Interviewer: The target is a cyanovirin-N domain-containing protein from Eurotiales: MSFHTSCQDIHIVHEDGSTMLCCVARDRHGEFHHRKIRLDQHIGNTDGWFIWGGENFTDSASDVRLEMTEHGPKLVANLRTRDGGSRGLQGIMLSDKIANEDGRLRFLGA

The starting binder is a nanobody, numbered sequentially along its chain: QVQLVESGGGLVQAEGSLRLSCLVSGDTFRYALLGWYRQAPGKQREFVARIFGSGITHYADSVRGRFTISKDNSKKTLYLQMGSLQPEDTAVYYCRLTYFDTYWGQGTQVTVSS

This is the structural model for those sequences.
Amino acid sequence: MSFHTSCQDIHIVHEDGSTMLCCVARDRHGEFHHRKIRLDQHIGNTDGWFIWGGENFTDSASDVRLEMTEHGPKLVANLRTRDGGSRGLQGIMLSDKIANEDGRLRFLGA
Amino acid sequence: QVQLVESGGGLVQAEGSLRLSCLVSGDTFRYALLGWYRQAPGKQREFVARIFGSGITHYADSVRGRFTISKDNSKKTLYLQMGSLQPEDTAVYYCRLTYFDTYWGQGTQVTVSS
């Protein structure tokens, strides 16, 4: 269910103006597959906060990286506020809405 | 473009050791799933060992405890240290790299004499 326990080599890359979440996912048969999901299709920036169900957070983000926690990978970044400022480093837990379903990454909906 | 070049094969006596190397060109080495496979005459190619980007390793049961897979990211080189070799380890050994696409080397012959 949670992708961080069934996936290896979890990382992000920048591709076409977006942040891609990449990993090696195990399917129900034990086979390993490279998979990626475009986080910018599912995560946005609302006034300096991450939000699921938004989009294009990368356009207003800096210092984008993953922090691995006991509850899975946390996406962290500085996000520009409506007034052009910053709230410092913000985070969003990717395992809350991203799953490994039989060797494929899936967004579970906002 | 990714190219894989194996080396280190040869003829060795039973109970001997060999170290295989696979030099990788291209930019995908760090996060690639890297592995060794082998094919004996008349048999299908079989999994030997793999190493994930994180360094976690998996081995086929037939080689566990005798073979060690490792890598050096700075040299972009994958290794297979083979110990306690037996005649049934005789095969062409292939290195494999997967990062969305899969690439194979041309193989290196390992022959273990009794």

Where is the site?

Designer: It covers the target's strand residues Val24 and Gly30 through Lys36, plus Gln8 and Asp9 in a loop. Every structure and binding effect here is computed, and none is measured. Each variant is compared with the reference, meaning the best design so far.

Interviewer: What does R96K do in the binder's CDR3?

Designer: The starting design has no reliable pose, so its residues, Arg96 included, have no known partners. Predicted affinity stays about level. Lysine keeps the positive charge but makes no consistent contact with the target.

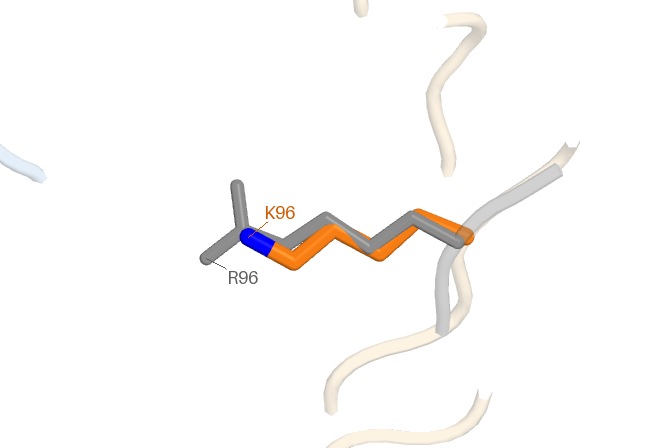
R96K, with no target residue near enough to draw; close-ups show old side chains gray, new ones orange and target residues blue. Dashes in these pictures mark polar contacts in a single prediction; the text counts only contacts that most of the models share.

Interviewer: How about R50K+I56Y in CDR2?

Designer: Neither Arg50 nor Ile56 has a defined contact. The pair is predicted to diminish binding. The pose remains uncertain, and I can't separate the shorter cation from the added ring.

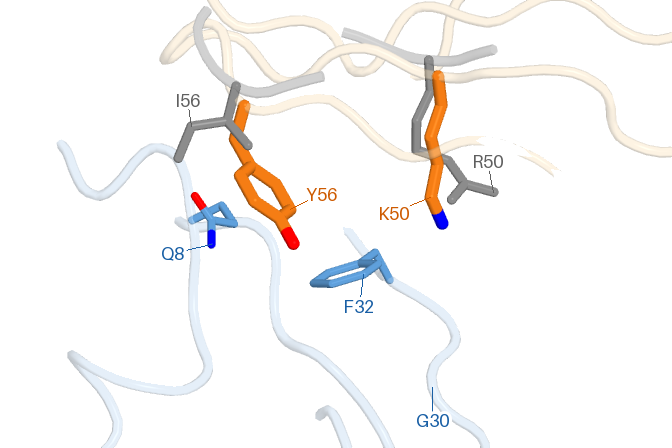
R50K+I56Y with target Gln8, Gly30 and Phe32.

Interviewer: And F52Y+T98L?

Designer: Phe52 in CDR2 and Thr98 in CDR3 are likewise unplaced. Predicted affinity falls. One mutation adds a hydroxyl and the other removes one, but no dependable pose emerges to explain the result.

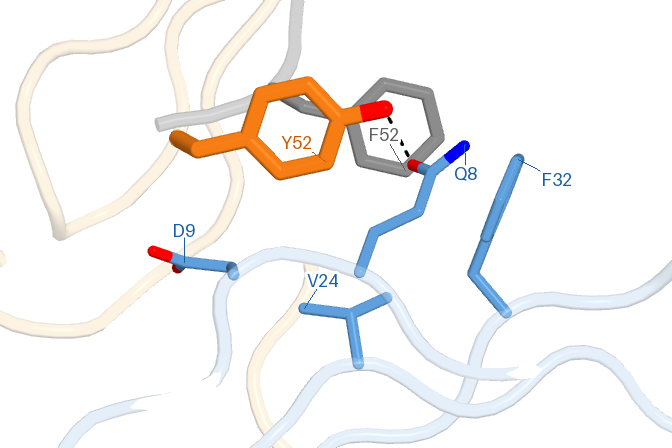
F52Y with target Gln8, Asp9, Val24 and Phe32.

Interviewer: What happens with G53S?

Designer: Gly53, in CDR2, has no established partner. Giving it a small polar side chain leaves predicted binding essentially unchanged, and the pose unresolved.

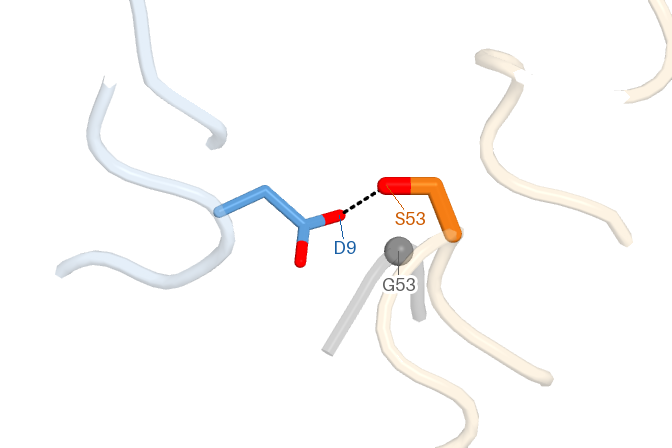
G53S with target Asp9.

Interviewer: What about Y31A+F100M?

Designer: That removes aromatic rings from CDR1 and CDR3, neither with known contacts. Predicted affinity falls. Either ring might matter, but the complex is too uncertain to say.

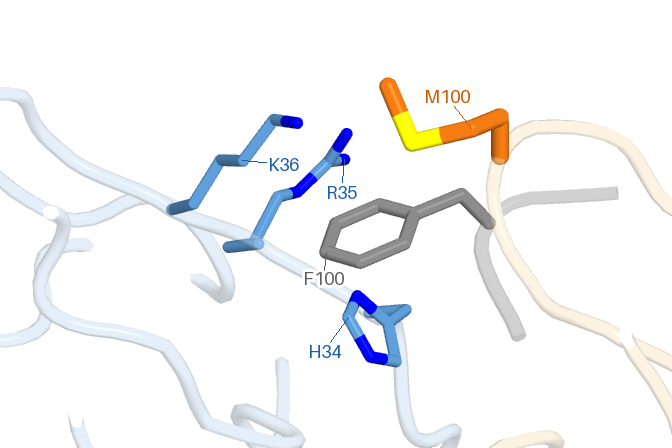
F100M with target His34, Arg35 and Lys36.

Interviewer: And F52Y by itself?

Designer: Phe52 still has no assigned contact. This mutation alone is predicted to diminish binding, again without a trustworthy pose. The extra hydroxyl seems unwelcome here, and the starting design remains the reference.

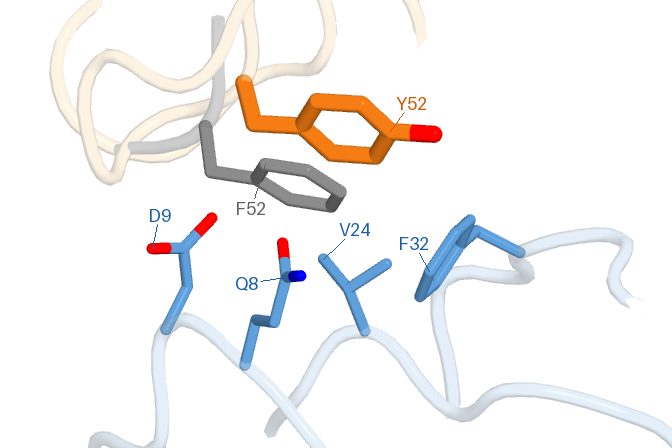
F52Y alone with target Gln8, Asp9, Val24 and Phe32.

Interviewer: What does the same swap do in CDR3, as F100Y?

Designer: Phe100 also lacks a defined partner. The mutation is predicted to boost binding greatly, and this variant becomes the reference. A credible pose appears, with Tyr100 resting against the target's His34. A ring with a polar tip may suit this polar stretch, though no hydrogen bond from the hydroxyl shows up to explain the size of the gain.

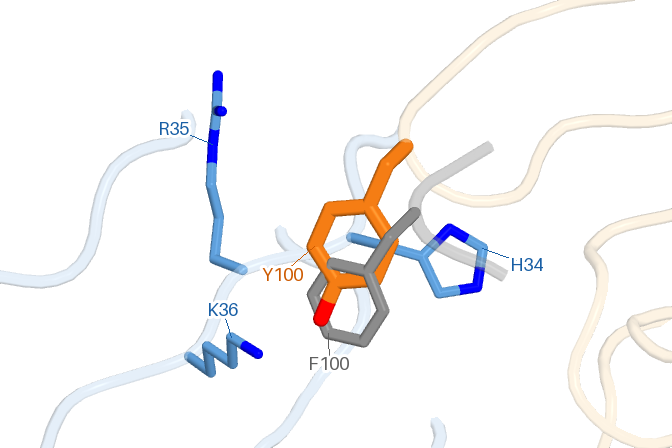
F100Y with target His34, Arg35 and Lys36.

Interviewer: With Tyr100 in place, how does F52M+R96K fare?

Designer: In the reference, the binder's Phe52 nestles against target Gln8, Val24 and Phe32, while its Arg96 forms a salt bridge with target Glu31. Predicted affinity falls sharply, and the pose dissolves. Methionine lacks the flat ring, and lysine lacks arginine's broad charged head, so either could be responsible. R96K was neutral earlier, but in a design with no defined interface.

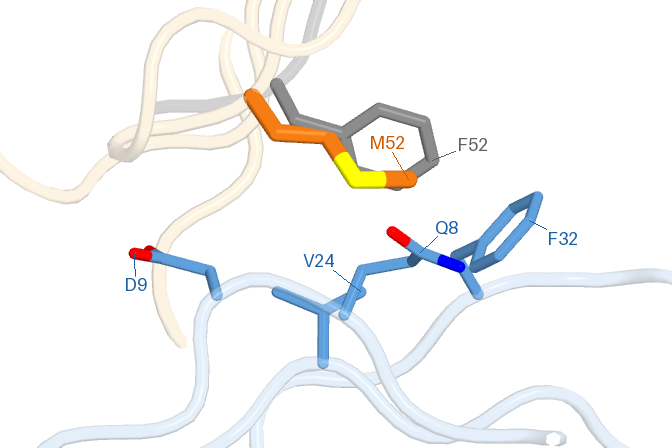
F52M with target Gln8, Asp9, Val24 and Phe32.

Interviewer: What about R50Y?

Designer: The binder's Arg50 lies against the target's Phe32. Tyrosine there is predicted to diminish binding. It only grazes Phe32, the binder's Leu33 and His58 lose that ring too, and the Arg96 salt bridge disappears. New contacts, from binder Tyr31 to target His11 and binder Tyr100 to target Arg35, apparently don't compensate. I infer that arginine's long, flat-ended side chain helps seat the binder on Phe32.

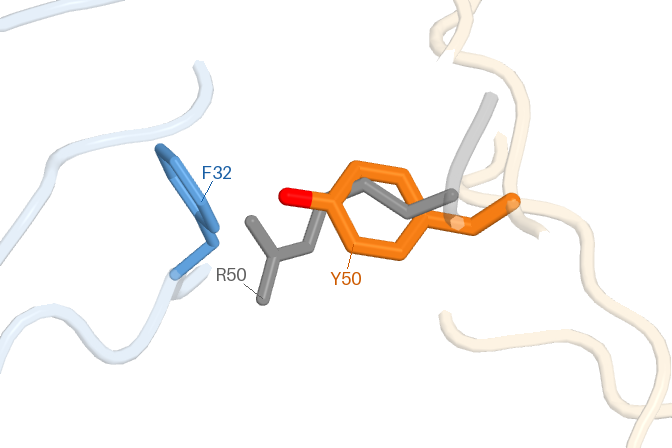
R50Y with target Phe32.

Interviewer: And R50K+Y100L?

Designer: Arg50 touches target Phe32, and Tyr100 touches target His34. Predicted affinity falls steeply, leaving no reliable pose. Both mutations remove a planar group that can lie against a ring, which may be the cause, but their shares are unknown.

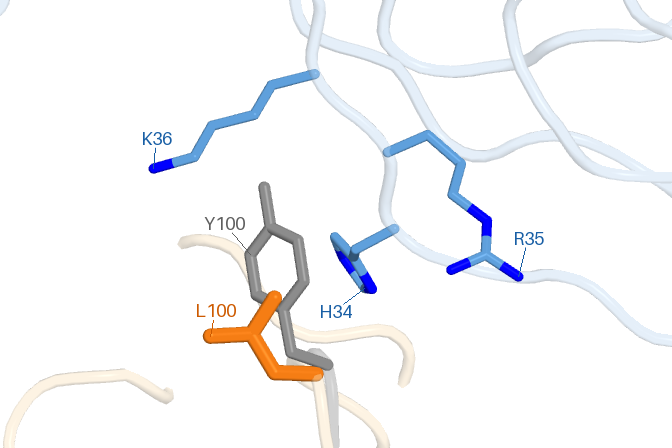
Y100L, overlaid on the reference pose, with target His34, Arg35 and Lys36.

Interviewer: What does Y100S do?

Designer: It keeps a hydroxyl but drops the ring that meets target His34. The result is a large fall in predicted affinity, and the binder no longer settles in place. Since phenylalanine also fares much worse than tyrosine, this position seems to need ring and hydroxyl together.

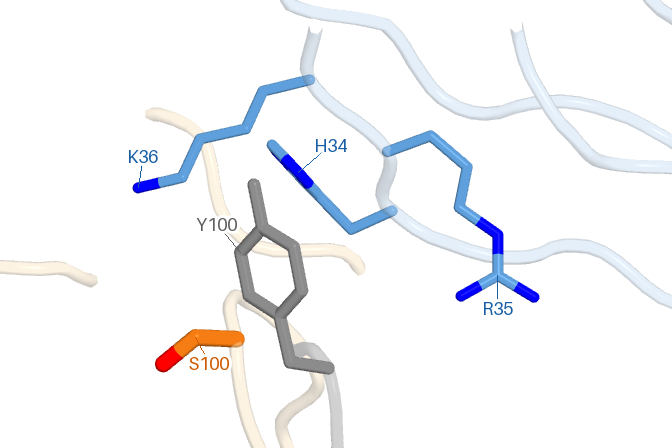
Y100S with target His34, Arg35 and Lys36.

Interviewer: How about F52I?

Designer: Phe52 covers the target patch of Gln8, Val24 and Phe32. Isoleucine is predicted to diminish binding severely, and the pose is lost. Being hydrophobic appears insufficient: a short, branched side chain probably can't span the patch as a phenyl ring does.

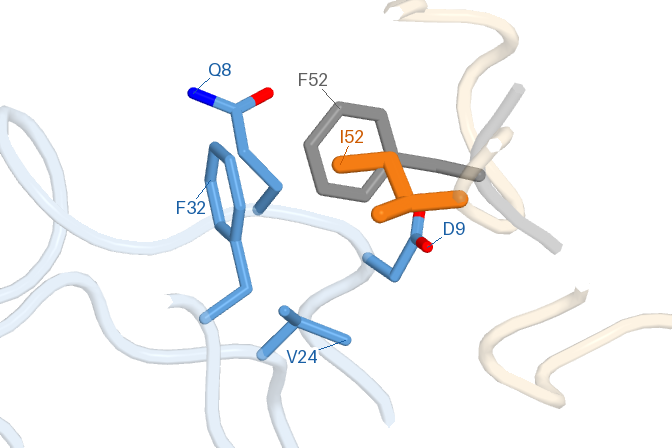
F52I with target Gln8, Asp9, Val24 and Phe32.

Interviewer: What happens with Y31S+L33T in CDR1?

Designer: Tyr31 has a backbone hydrogen bond with target His34, and Leu33 leans on target Phe32. Predicted affinity rises, and both mutations pass into the new reference. Ser31 only brushes His34, but Thr33 hydrogen-bonds to it, including through backbone. Elsewhere on the binder, Thr98 gains a backbone hydrogen bond with His34, while framework Tyr37 hydrogen-bonds to target Glu31 and Arg50 forms a salt bridge with it. Smaller side chains may let the binder sit closer to the strand, though neither mutation can be credited alone.

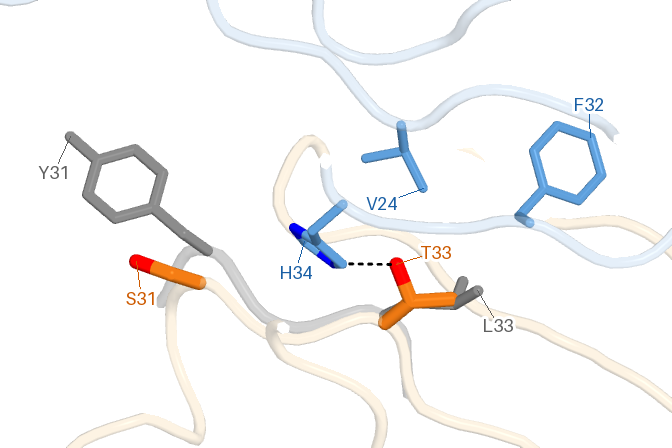
Y31S+L33T with target Val24, Phe32 and His34.

Interviewer: And Y99F+Y100L?

Designer: Both CDR3 tyrosines contact target His34, and Tyr100 now reaches Arg35 as well. The pair is predicted to diminish binding heavily, with no convincing pose left. Losing the Tyr100 ring could be enough, judging by Y100S, so the value of Tyr99's hydroxyl remains open.

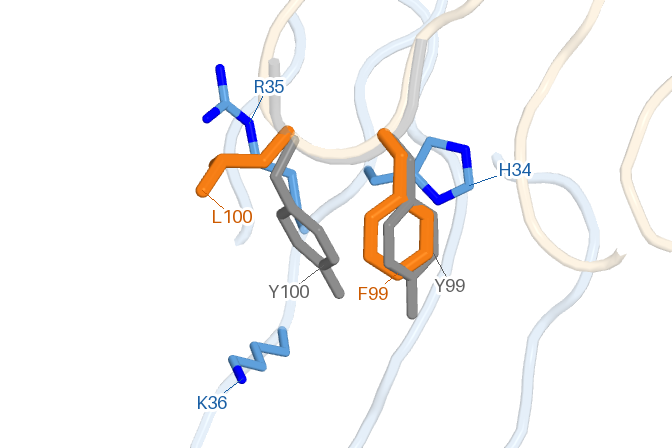
Y99F+Y100L, overlaid on the reference pose, with target His34, Arg35 and Lys36.

Interviewer: What about T98E?

Designer: Thr98 has a backbone hydrogen bond with target His34. Glutamate is predicted to boost binding, and this variant takes over as the reference. Glu98 keeps that bond, adds hydrogen bonds to His34's backbone and side chain, and lies against both His33 and His34. The binder's Thr33 gives up its bonds to His34, while Ser31 gains a backbone one. Glutamate's longer reach and hydrogen-accepting carboxylate likely suit these histidines.

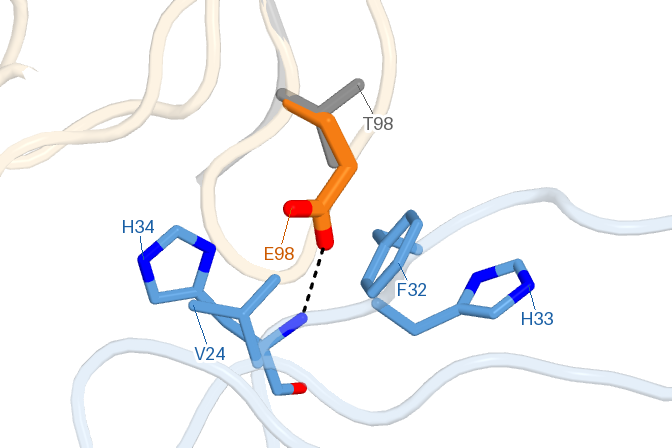
T98E with target Val24, Phe32, His33 and His34.

Interviewer: How does F52K fare?

Designer: Phe52 still sits on target Gln8, Val24 and Phe32. With lysine, predicted affinity falls a long way and the pose becomes unreliable. A flexible, charged chain is probably a poor substitute for a ring on this largely nonpolar patch, even with target Asp9 nearby.

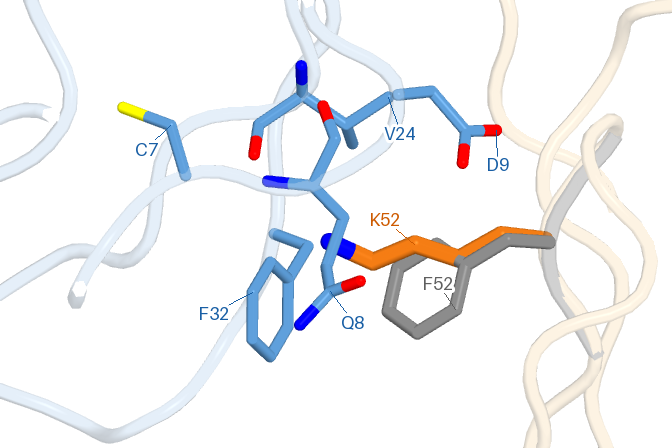
F52K, overlaid on the reference pose, with target Cys7, Gln8, Asp9, Val24 and Phe32.

Interviewer: And I56V?

Designer: Ile56, in CDR2, only skims target Gln8. Predicted affinity hardly moves, so the reference stays. Valine makes the same faint contact, suggesting that the missing carbon contributes little.

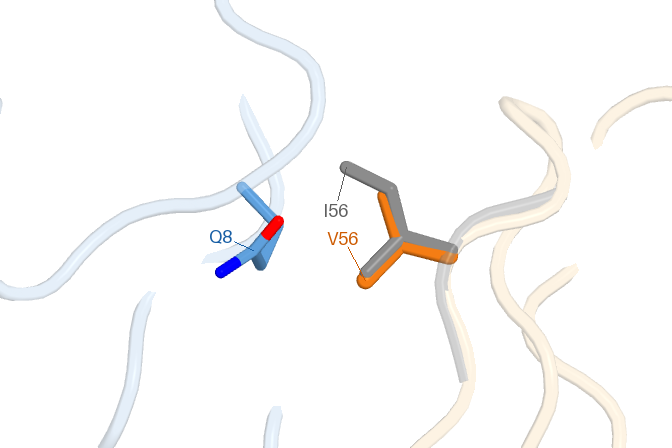
I56V with target Gln8.

Interviewer: Which design comes out best overall?

Designer: The one carrying Y31S+L33T+T98E+F100Y. Its modelled interface is well defined, and it is predicted to bind far better than the start. Its sequence is: QVQLVESGGGLVQAEGSLRLSCLVSGDTFRSATLGWYRQAPGKQREFVARIFGSGITHYADSVRGRFTISKDNSKKTLYLQMGSLQPEDTAVYYCRLEYYDTYWGQGTQVTVSS

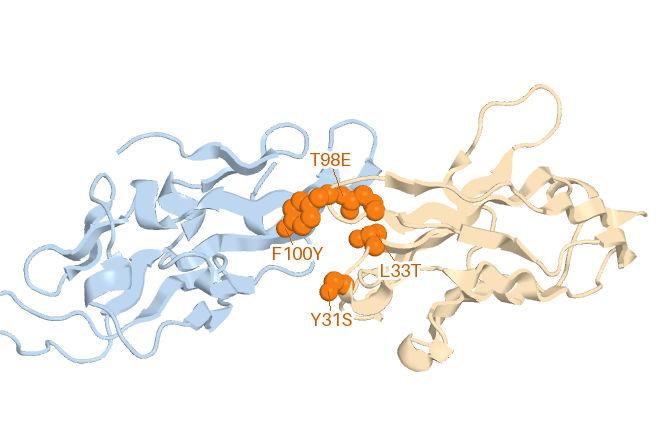
The final complex, with the target pale blue, the binder pale orange and side chains that differ from the start as orange spheres.

Interviewer: So what does this target want from a binder?

Designer: The predictions favor a binder that gathers around the target's Glu31, Phe32 and His34. In CDR3, they favor tyrosine at 100 against His34, Arg35 and Lys36, and glutamate at 98 hydrogen-bonding to His34, with Tyr99 alongside. In CDR1, small polar residues at 31 and 33 are favored as a pair.

In CDR2, they favor phenylalanine at 52 over target Gln8, Val24 and Phe32, and arginine at 50, which lies on Phe32, bonds to the Gly30 backbone and pairs with Glu31. The binder's Arg96 and Tyr37 also hold Glu31, His58 touches Phe32, and Gly53 and Ser54 hydrogen-bond to target Asp9, though their individual worth is not established. Position 56 accepts isoleucine or valine.

They argue against replacing Phe52, even with tyrosine, against losing either the ring or the hydroxyl of Tyr100, and against giving up Arg50, since every variant that does so has lower predicted affinity.